Nanobody mutants against a Sulfobacillus DUF6504 protein

The target was the DUF6504 domain-containing protein from Sulfobacillus.

Target sequence: MKLLTAVWVSGQVPQKFFWNQRMIAIRRIIDYWRDIGEWWLDEPELWFWRVEGSDRGVYELAWNPEKNQWWLYHVYD

Starting nanobody, numbered sequentially along the chain: DVQLVESGGGLVQPGGSLRLSCAASESSIIDYDMAWYRQGPGEQRELVAVILSRGKTIYADSVKGRFTISRDNAKNMVYLLMSNLRPEDTAVYYCNRLYDSPWGQGTQVTVSS

Computed backbone of the complex, before any changes:
Amino acid sequence: MKLLTAVWVSGQVPQKFFWNQRMIAIRRIIDYWRDIGEWWLDEPELWFWRVEGSDRGVYELAWNPEKNQWWLYHVYD
Amino acid sequence: DVQLVESGGGLVQPGGSLRLSCAASESSIIDYDMAWYRQGPGEQRELVAVILSRGKTIYADSVKGRFTISRDNAKNMVYLLMSNLRPEDTAVYYCNRLYDSPWGQGTQVTVSS
């Protein structure tokens, strides 16, 4: 997983994110859930988003509400 | 291919309520996430509420607890029940599929003391 440097949010819903030197606009929310973060990182309960991007890639994003940070948890090809 | 028409706006006093309607035609909304957006004077359009195709809802912090989004898939309708309205809720309200464009004409909501 990787810390995302920029995620644009409107109404608590992610709109687009910067990854791999390009902007990826979100086209569809596939799933949305809360789950416990990585125990070795002492993370709180995170807000997970499985989304389809403008590149048709599928991504799992996680929002850490305590640190106001977004993470890329998984990339499906 | 879907056509969306917003209605139900108007002039209302602070603390009042309105119910906005979004009538869909040409295609069913059943498989789509639907959203209400708004754009106030001199402001950028912002997402207000989302209802996923499976029924889960998400709200902007500024309206949480006051607004309720709902859908009626059999009637091909989306609604926004707005309660305890404030002057800052004054905007043109738009209905669309989440992340979609283009936009309809919207419906004006004016909250005036």
């Amino acid at each position: 997983m990787k810390l995302l440097t920029a995620v644009w949010v409107s109404g608590q819903v992610p709109q687009k994110f910067f990854w791999n030197q390009r902007m990826i606009a979100i086209r569809r929310i596939i799933d949305y859930w809360r789950d416990i973060g990585e125990w070795w990182l002492d993370e709180p309960e995170l807000w997970f988003w499985r989304v389809e991007g403008s590149d048709r890639g599928v991504y799992e994003l996680a929002w850490n509400p305590e640190k106001n940070q977004w993470w890329l948890y998984h990339v499906y090809d | 291919d879907v056509q969306l028409v917003e209605s139900g706006g108007g002039l209302v006093q602070p603390g009042g309520s309105l119910r906005l309607s979004c009538a869909a035609s040409e295609s069913s909304i059943i498989d789509y996430d639907m959203a209400w957006y708004r754009q106030g004077p001199g402001e950028q359009r912002e997402l207000v509420a989302v209802i996923l195709s499976r029924g889960k809802t998400i709200y902007a912090d500024s309206v949480k607890g006051r607004f309720t989004i709902s859908r009626d898939n059999a009637k091909n309708m989306v609604y926004l029940l707005m309660s305890n309205l404030r002057p800052e809720d004054t905007a043109v309200y738009y209905c669309n599929r989440l992340y979609d464009s283009p936009w309809g004409q919207g419906t004006q909501v004016t909250v005036s003391s």

Every structure and binding outcome here came from prediction, not measurement.

Mutant 1 carried S53N and K56Y in CDR2 and was predicted to boost binding. Position 53 made no stable contact before or after. K56 had hydrogen-bonded to the backbone of target Y32, whereas the new tyrosine only grazed that residue, and binder L47 picked up target G11. These small shifts did not clearly explain the gain. This mutant became the parent.

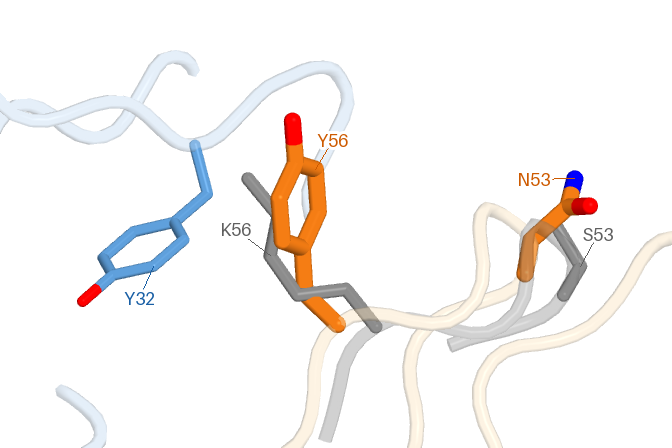
K56Y and S53N near target Y32, with old side chains in gray, new ones in orange and target residues in blue. Throughout, dashed lines are the polar contacts of just the one model drawn; the text counts only contacts that most of the models share.

Mutant 2, with S28H, Y32N and I58L, left predicted affinity about the same. Neither CDR1 position, 28 or 32, engaged the target in either form. At binder position 58, leucine kept target Q12, V13 and W49 and exchanged Y32 for W47, while binder V50 and L98 gained target V13. The two aliphatic side chains seemed a roughly even trade, and the parent was retained.

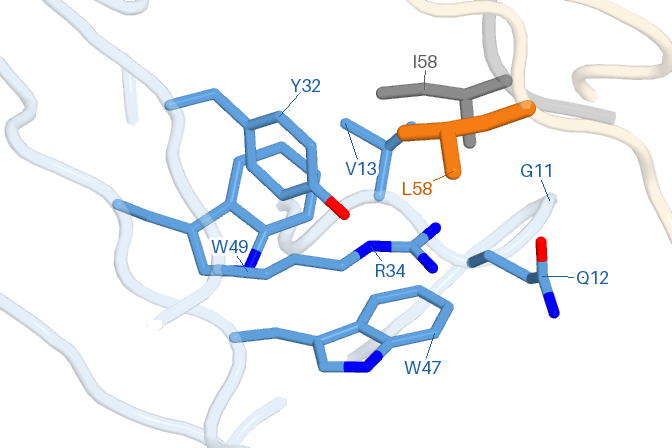
I58L among target Q12, V13, Y32, W47 and W49.

In mutant 3, Y32N, M34A and I58L increased predicted affinity. Binder N32 now hydrogen-bonded to the backbone of target I29, and L58 lay against target Q12, W47 and W49. Binder L52 gained target W49, and N53 formed hydrogen bonds to target D31 and the Y32 backbone. In exchange, binder L47 lost target S10 and binder D61 lost target Q12.

Binder position 34 had no steady contact as either residue. Since Y32N and I58L had also appeared in mutant 2, the smaller alanine may have let the loops settle differently, although the absence of S28H was a second difference. All three mutations were carried forward.

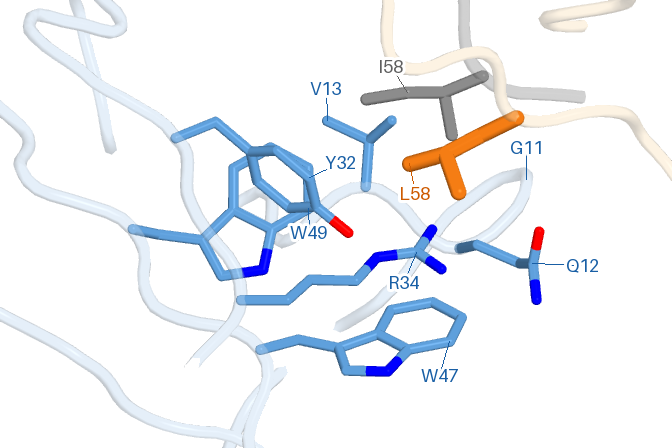
I58L with target G11, Q12, V13, Y32, R34, W47 and W49.

Mutant 4 combined N32T, Y56N and L98K, and predicted affinity decreased sharply. The nanobody adopted another pose, in which none of the new residues held the target. Gone were the N32 hydrogen bond, the packing of Y56 against target Y32 and R34, and that of L98 against target V13. A charged lysine was probably a poor partner for valine, but its effect could not be separated from the others.

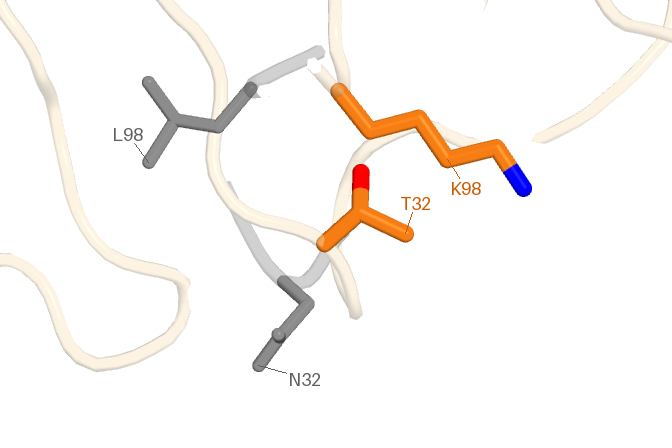
L98K and N32T, with the parent laid onto the mutant's pose and no target residue near enough to draw.

N32D and Y99N, in mutant 5, were predicted to diminish binding greatly. No reliable complex emerged, so only the parent's contacts offered clues. There, Y99 in CDR3 touched target V13, Q15 and I26 through I29, and hydrogen-bonded to the P14 backbone. Asparagine was likely too small to cover that surface. Aspartate at binder position 32 also lacked the amide group that lets asparagine donate a hydrogen bond.

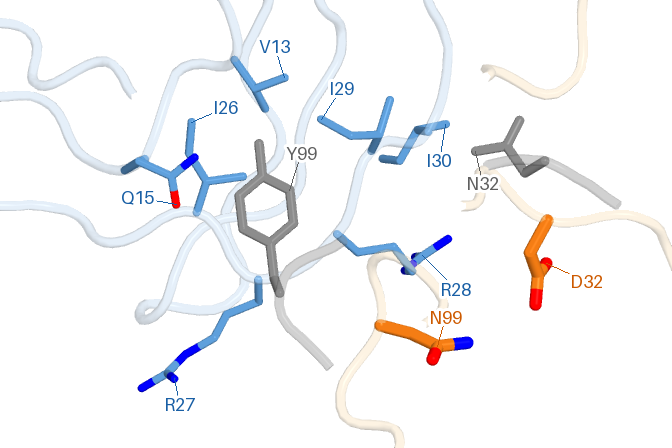
Y99N and N32D laid onto the parent's pose, near target V13, Q15 and I26 through I30.

Mutant 6 introduced N53T, R54G and Y56K, with a large decrease in predicted affinity. It could not be placed with confidence. In the parent, N53 and R54 both engaged target D31 and the Y32 backbone, with R54 forming a salt bridge to the aspartate and resting on target W33. Glycine removed that charged side chain, and lysine at 56 may have been unwelcome beside the positive target R34.

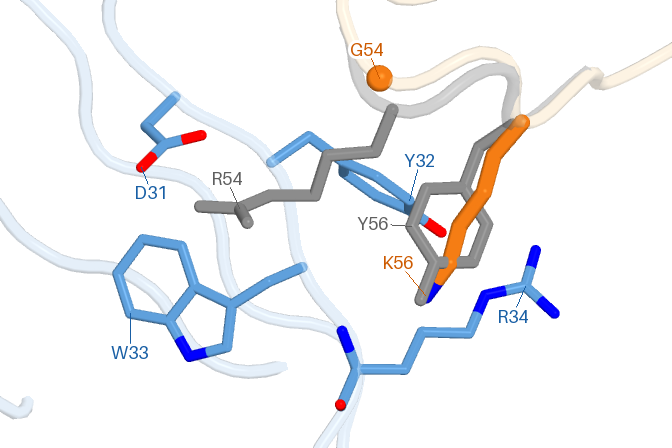
Y56K and R54G on the parent's pose, beside target D31, Y32, W33 and R34.

Mutant 7, bearing Y56P, L58I and L98G, was predicted to diminish binding severely, and its docking was uncertain. Proline removed the ring that had met target Y32 and R34 and may have strained CDR2, while glycine left nothing to cover target V13. Isoleucine at 58 had served in earlier designs, making it the least likely cause.

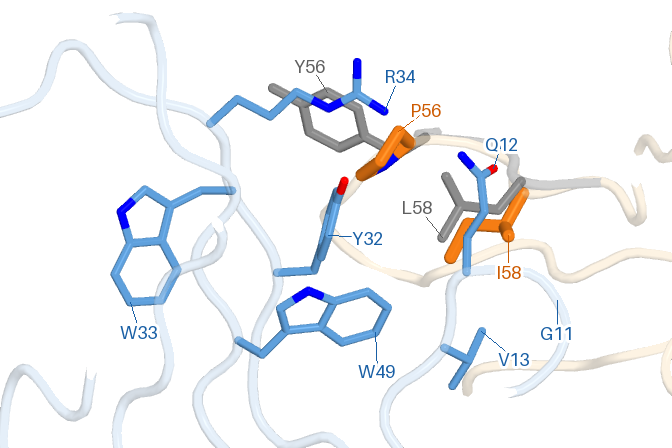
L58I and Y56P on the parent's pose, with target Q12, V13, Y32, R34 and W49.

With N32F, L52K and Y59S, mutant 8 showed a steep decrease in predicted affinity. No dependable pose was found. Binder L52 had packed against target Y32 and W49, an aromatic patch where burying a lysine would probably be costly. Phenylalanine could not reproduce the side-chain hydrogen bond of N32. Binder Y59 had only brushed target G11 and Q12, so it had less contact to lose.

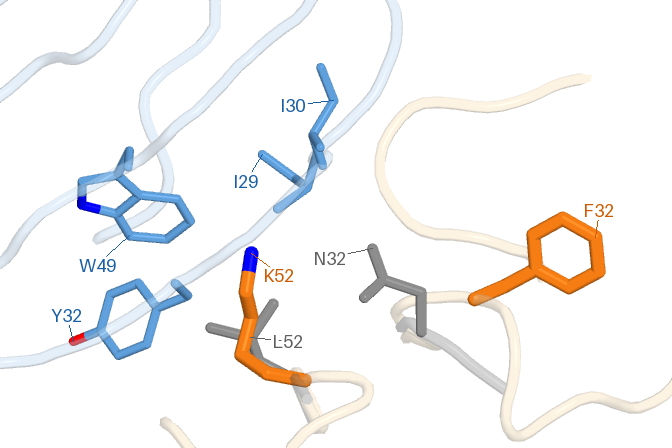
L52K and N32F on the parent's pose, near target I29, I30, Y32 and W49.

Mutant 9 contained D33M, L52I and Y56V and was predicted to diminish binding substantially. Its binding mode was unresolved. Binder D33 had made only marginal contact with target I29, but L52 and Y56 had both leaned on target Y32. Isoleucine and valine branch close to the backbone and may have fitted poorly around that ring.

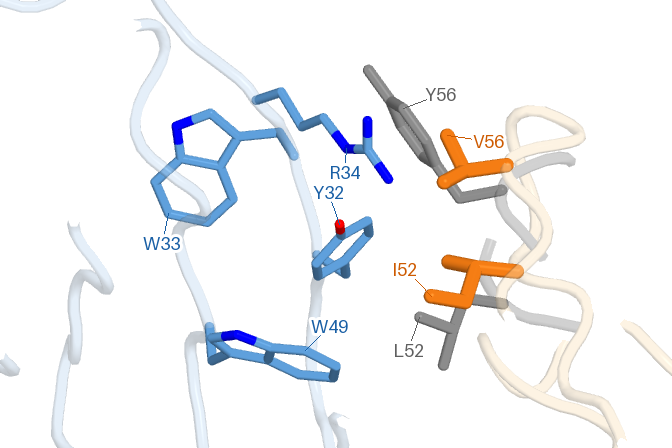
L52I and Y56V beside target Y32, W33, R34 and W49.

For mutant 10, Y56E and Y99L, predicted affinity decreased greatly, and no trustworthy complex was obtained. Two aromatic contacts were altered at once. Glutamate might in principle have paired with target R34, but any such benefit was evidently insufficient. Leucine at 99 kept hydrophobic character without the broad ring or hydroxyl of tyrosine.

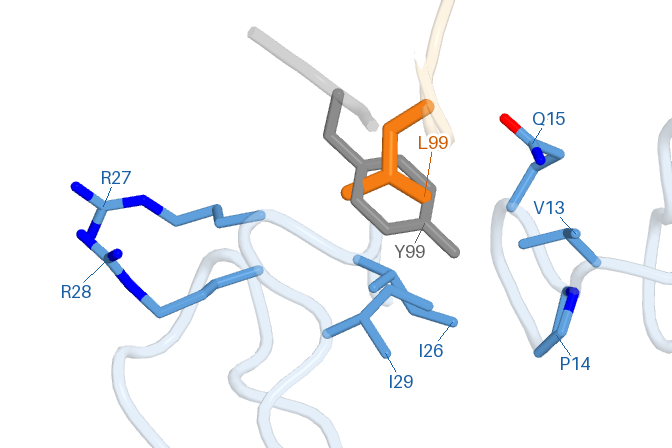
Y99L among target V13, P14, Q15 and I26 through I29.

Mutant 11 brought together Y56Q, L58D and Y99F, which were predicted to diminish binding strongly. The pose was again in doubt. Aspartate put a charge where L58 had met target W47 and W49, and glutamine removed the ring at 56. Phenylalanine lacked the hydroxyl that probably bonded to the target P14 backbone, though the cost of that subtler change alone remained unknown.

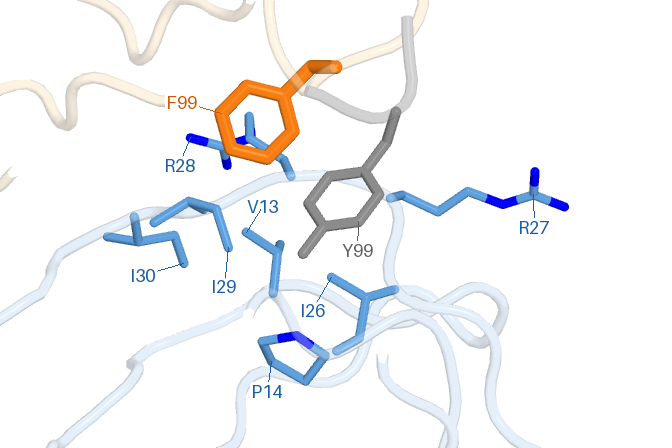
Y99F on the parent's pose, with target V13, P14 and I26 through I30.

Mutant 12 carried I29V, I30F and Y59L, and predicted affinity increased. Binder positions 29 and 30 had no lasting target contact before or after. Where Y59 had skimmed target G11 and Q12, L59 hydrogen-bonded to Q12 through its own backbone. Binder D33 settled against target I29, while N53 lost its bond to the target Y32 backbone. Because the new contacts did not use the new side chains, a small repositioning seemed the likely explanation, with no single mutation identifiable as its source. This mutant became the parent.

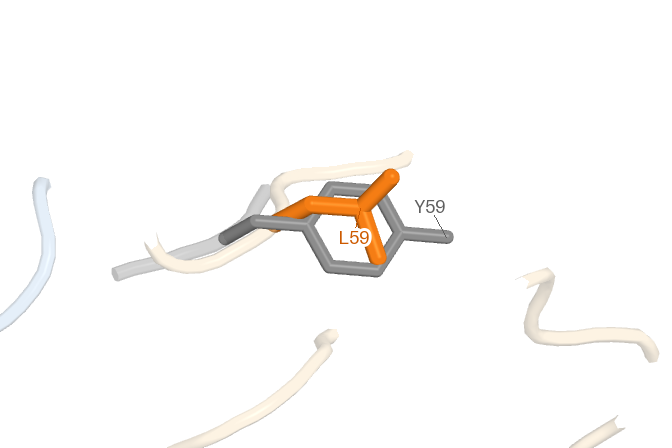
Y59L, with no target residue close enough to be drawn.

L52I and L58P, in mutant 13, were predicted to diminish binding markedly. No convincing pose remained. Both leucines had packed against target W49, with L52 also reaching target Y32 and L58 reaching Q12 and W47. Altered branching at 52 and a backbone-constraining proline at 58 plausibly spoiled this shared hydrophobic contact.

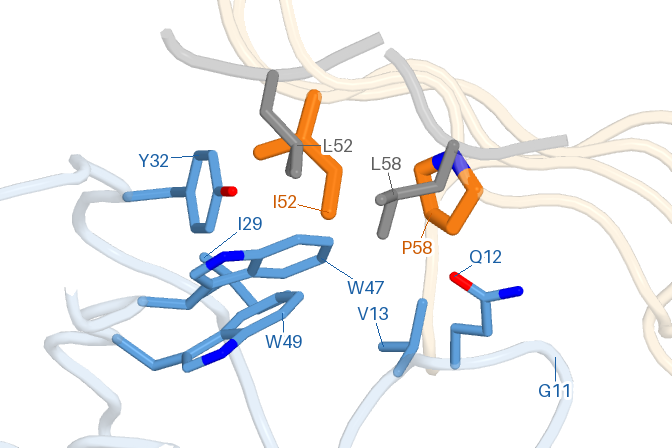
L58P and L52I near target Q12, V13, Y32, W47 and W49.

Mutant 14 restored two starting residues through N32Y and Y56K, and predicted affinity decreased steeply. The complex could not be modelled reliably. In the parent, N32 bonded to the target I29 backbone and Y56 spread across target Y32, W33 and R34. The starting nanobody had docked with both restored residues, suggesting that the interface had since come to depend on one or both replacements.

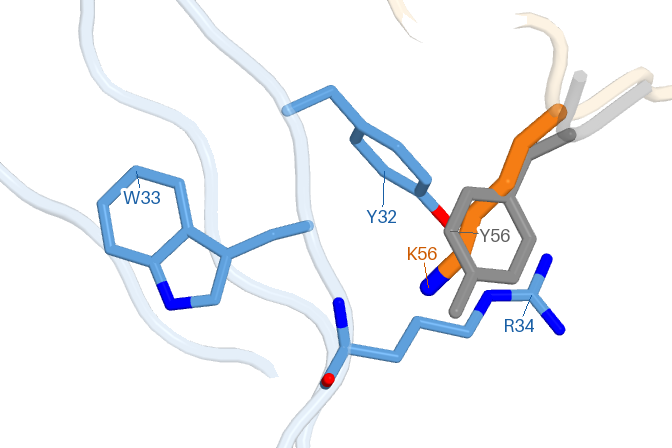
Y56K on the parent's pose, beside target Y32, W33 and R34.

In mutant 15, Y56F, L98I and Y99L were predicted to diminish binding greatly, leaving the placement uncertain. All three replacements were hydrophobic, so that property alone was apparently not enough. Position 56 lost only a hydroxyl, isoleucine reshaped the side chain that had met target V13 and I29, and leucine at 99 probably gave up both wide packing and the bond to target P14.

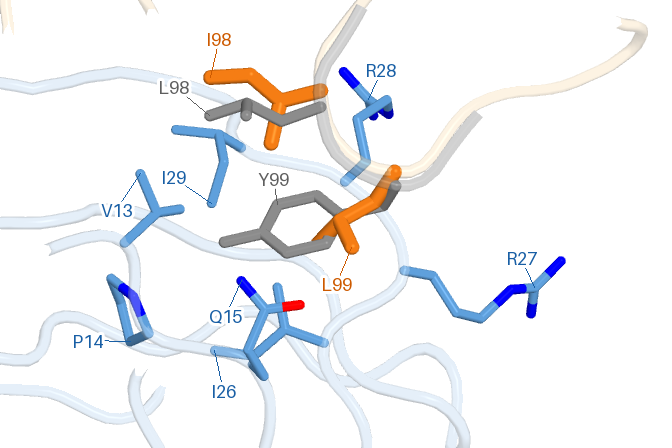
Y99L and L98I among target V13, P14, Q15 and I26 through I29.

Mutant 16, with L52Q, L59F and Y99L, gave a large decrease in predicted affinity and no credible pose. Glutamine brought a polar amide to target Y32 and W49, and the Y99 ring was lost again. Binder L59 had reached target Q12 through its backbone, which phenylalanine could in principle also do, so its role was less clear.

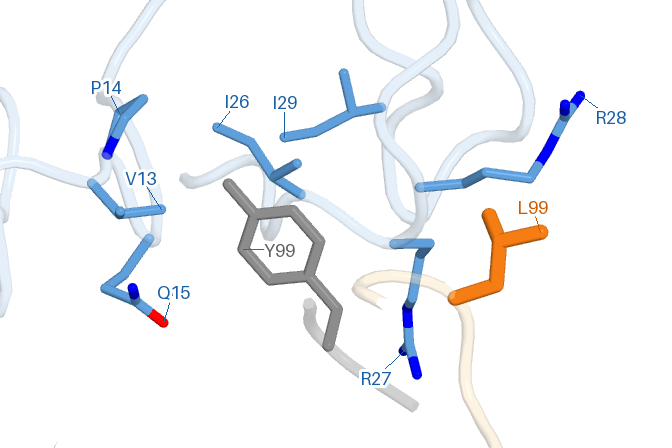
Y99L on the parent's pose, near target V13, P14, Q15 and I26 through I29.

Mutant 17 combined L52G, R54G and L98F and was predicted to diminish binding sharply. Its position on the target was undetermined. The glycines removed the side chains that had packed against target Y32 and W49 and paired with target D31, and they may have loosened CDR2. Phenylalanine may also have been too bulky beside target V13 and I29.

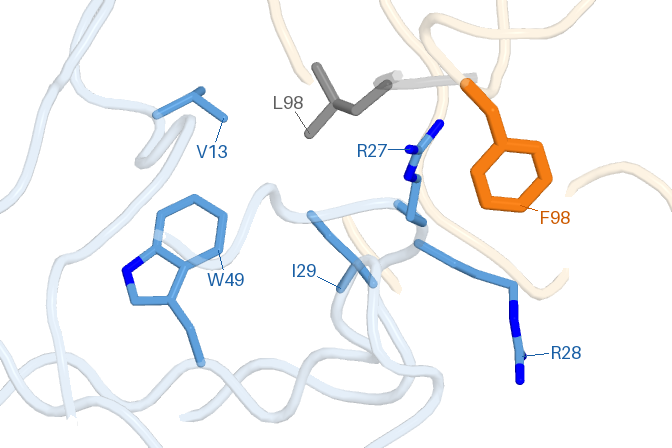
L98F on the parent's pose, with target V13, R27, R28, I29 and W49.

The best design was mutant 12, which had accumulated I29V, I30F, Y32N, M34A, S53N, K56Y, I58L and Y59L. Its predicted affinity was far above that of the starting nanobody, although confidence in its modelled interface was only moderate.

Final sequence: DVQLVESGGGLVQPGGSLRLSCAASESSVFDNDAAWYRQGPGEQRELVAVILNRGYTLLADSVKGRFTISRDNAKNMVYLLMSNLRPEDTAVYYCNRLYDSPWGQGTQVTVSS

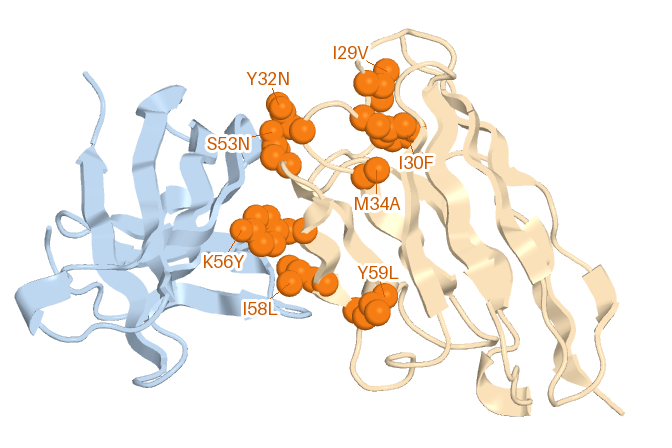
The whole final complex, with the target in pale blue, the binder in pale orange and side chains that differ from the start as orange spheres.

Overall, the predictions favored a binder that covered the target's exposed strands with closely fitting hydrophobic side chains and hydrogen-bonded to their backbone. In CDR3, this meant tyrosine at 99, spanning target V13 to Q15 and I26 to I29, and leucine at 98 against target V13 and I29. In CDR2, it meant leucines at 52 and 58 around target W49, tyrosine at 56 along target Y32 to R34, and asparagine at 53 with arginine at 54 to meet target D31. Binder N32 and the backbone of L59 added hydrogen bonds, framework L47 covered target G11 and V13, and changes without direct contact, such as M34A, may have helped the fit.

The predictions disfavored mutants that put charged or polar residues at binder positions 52, 58 or 98, introduced glycine or proline at contact sites, or replaced Y56 or Y99. Even conservative swaps appeared in mutants with large predicted losses. Every mutant held several mutations, so these preferences were inferred from combinations and not established one position at a time.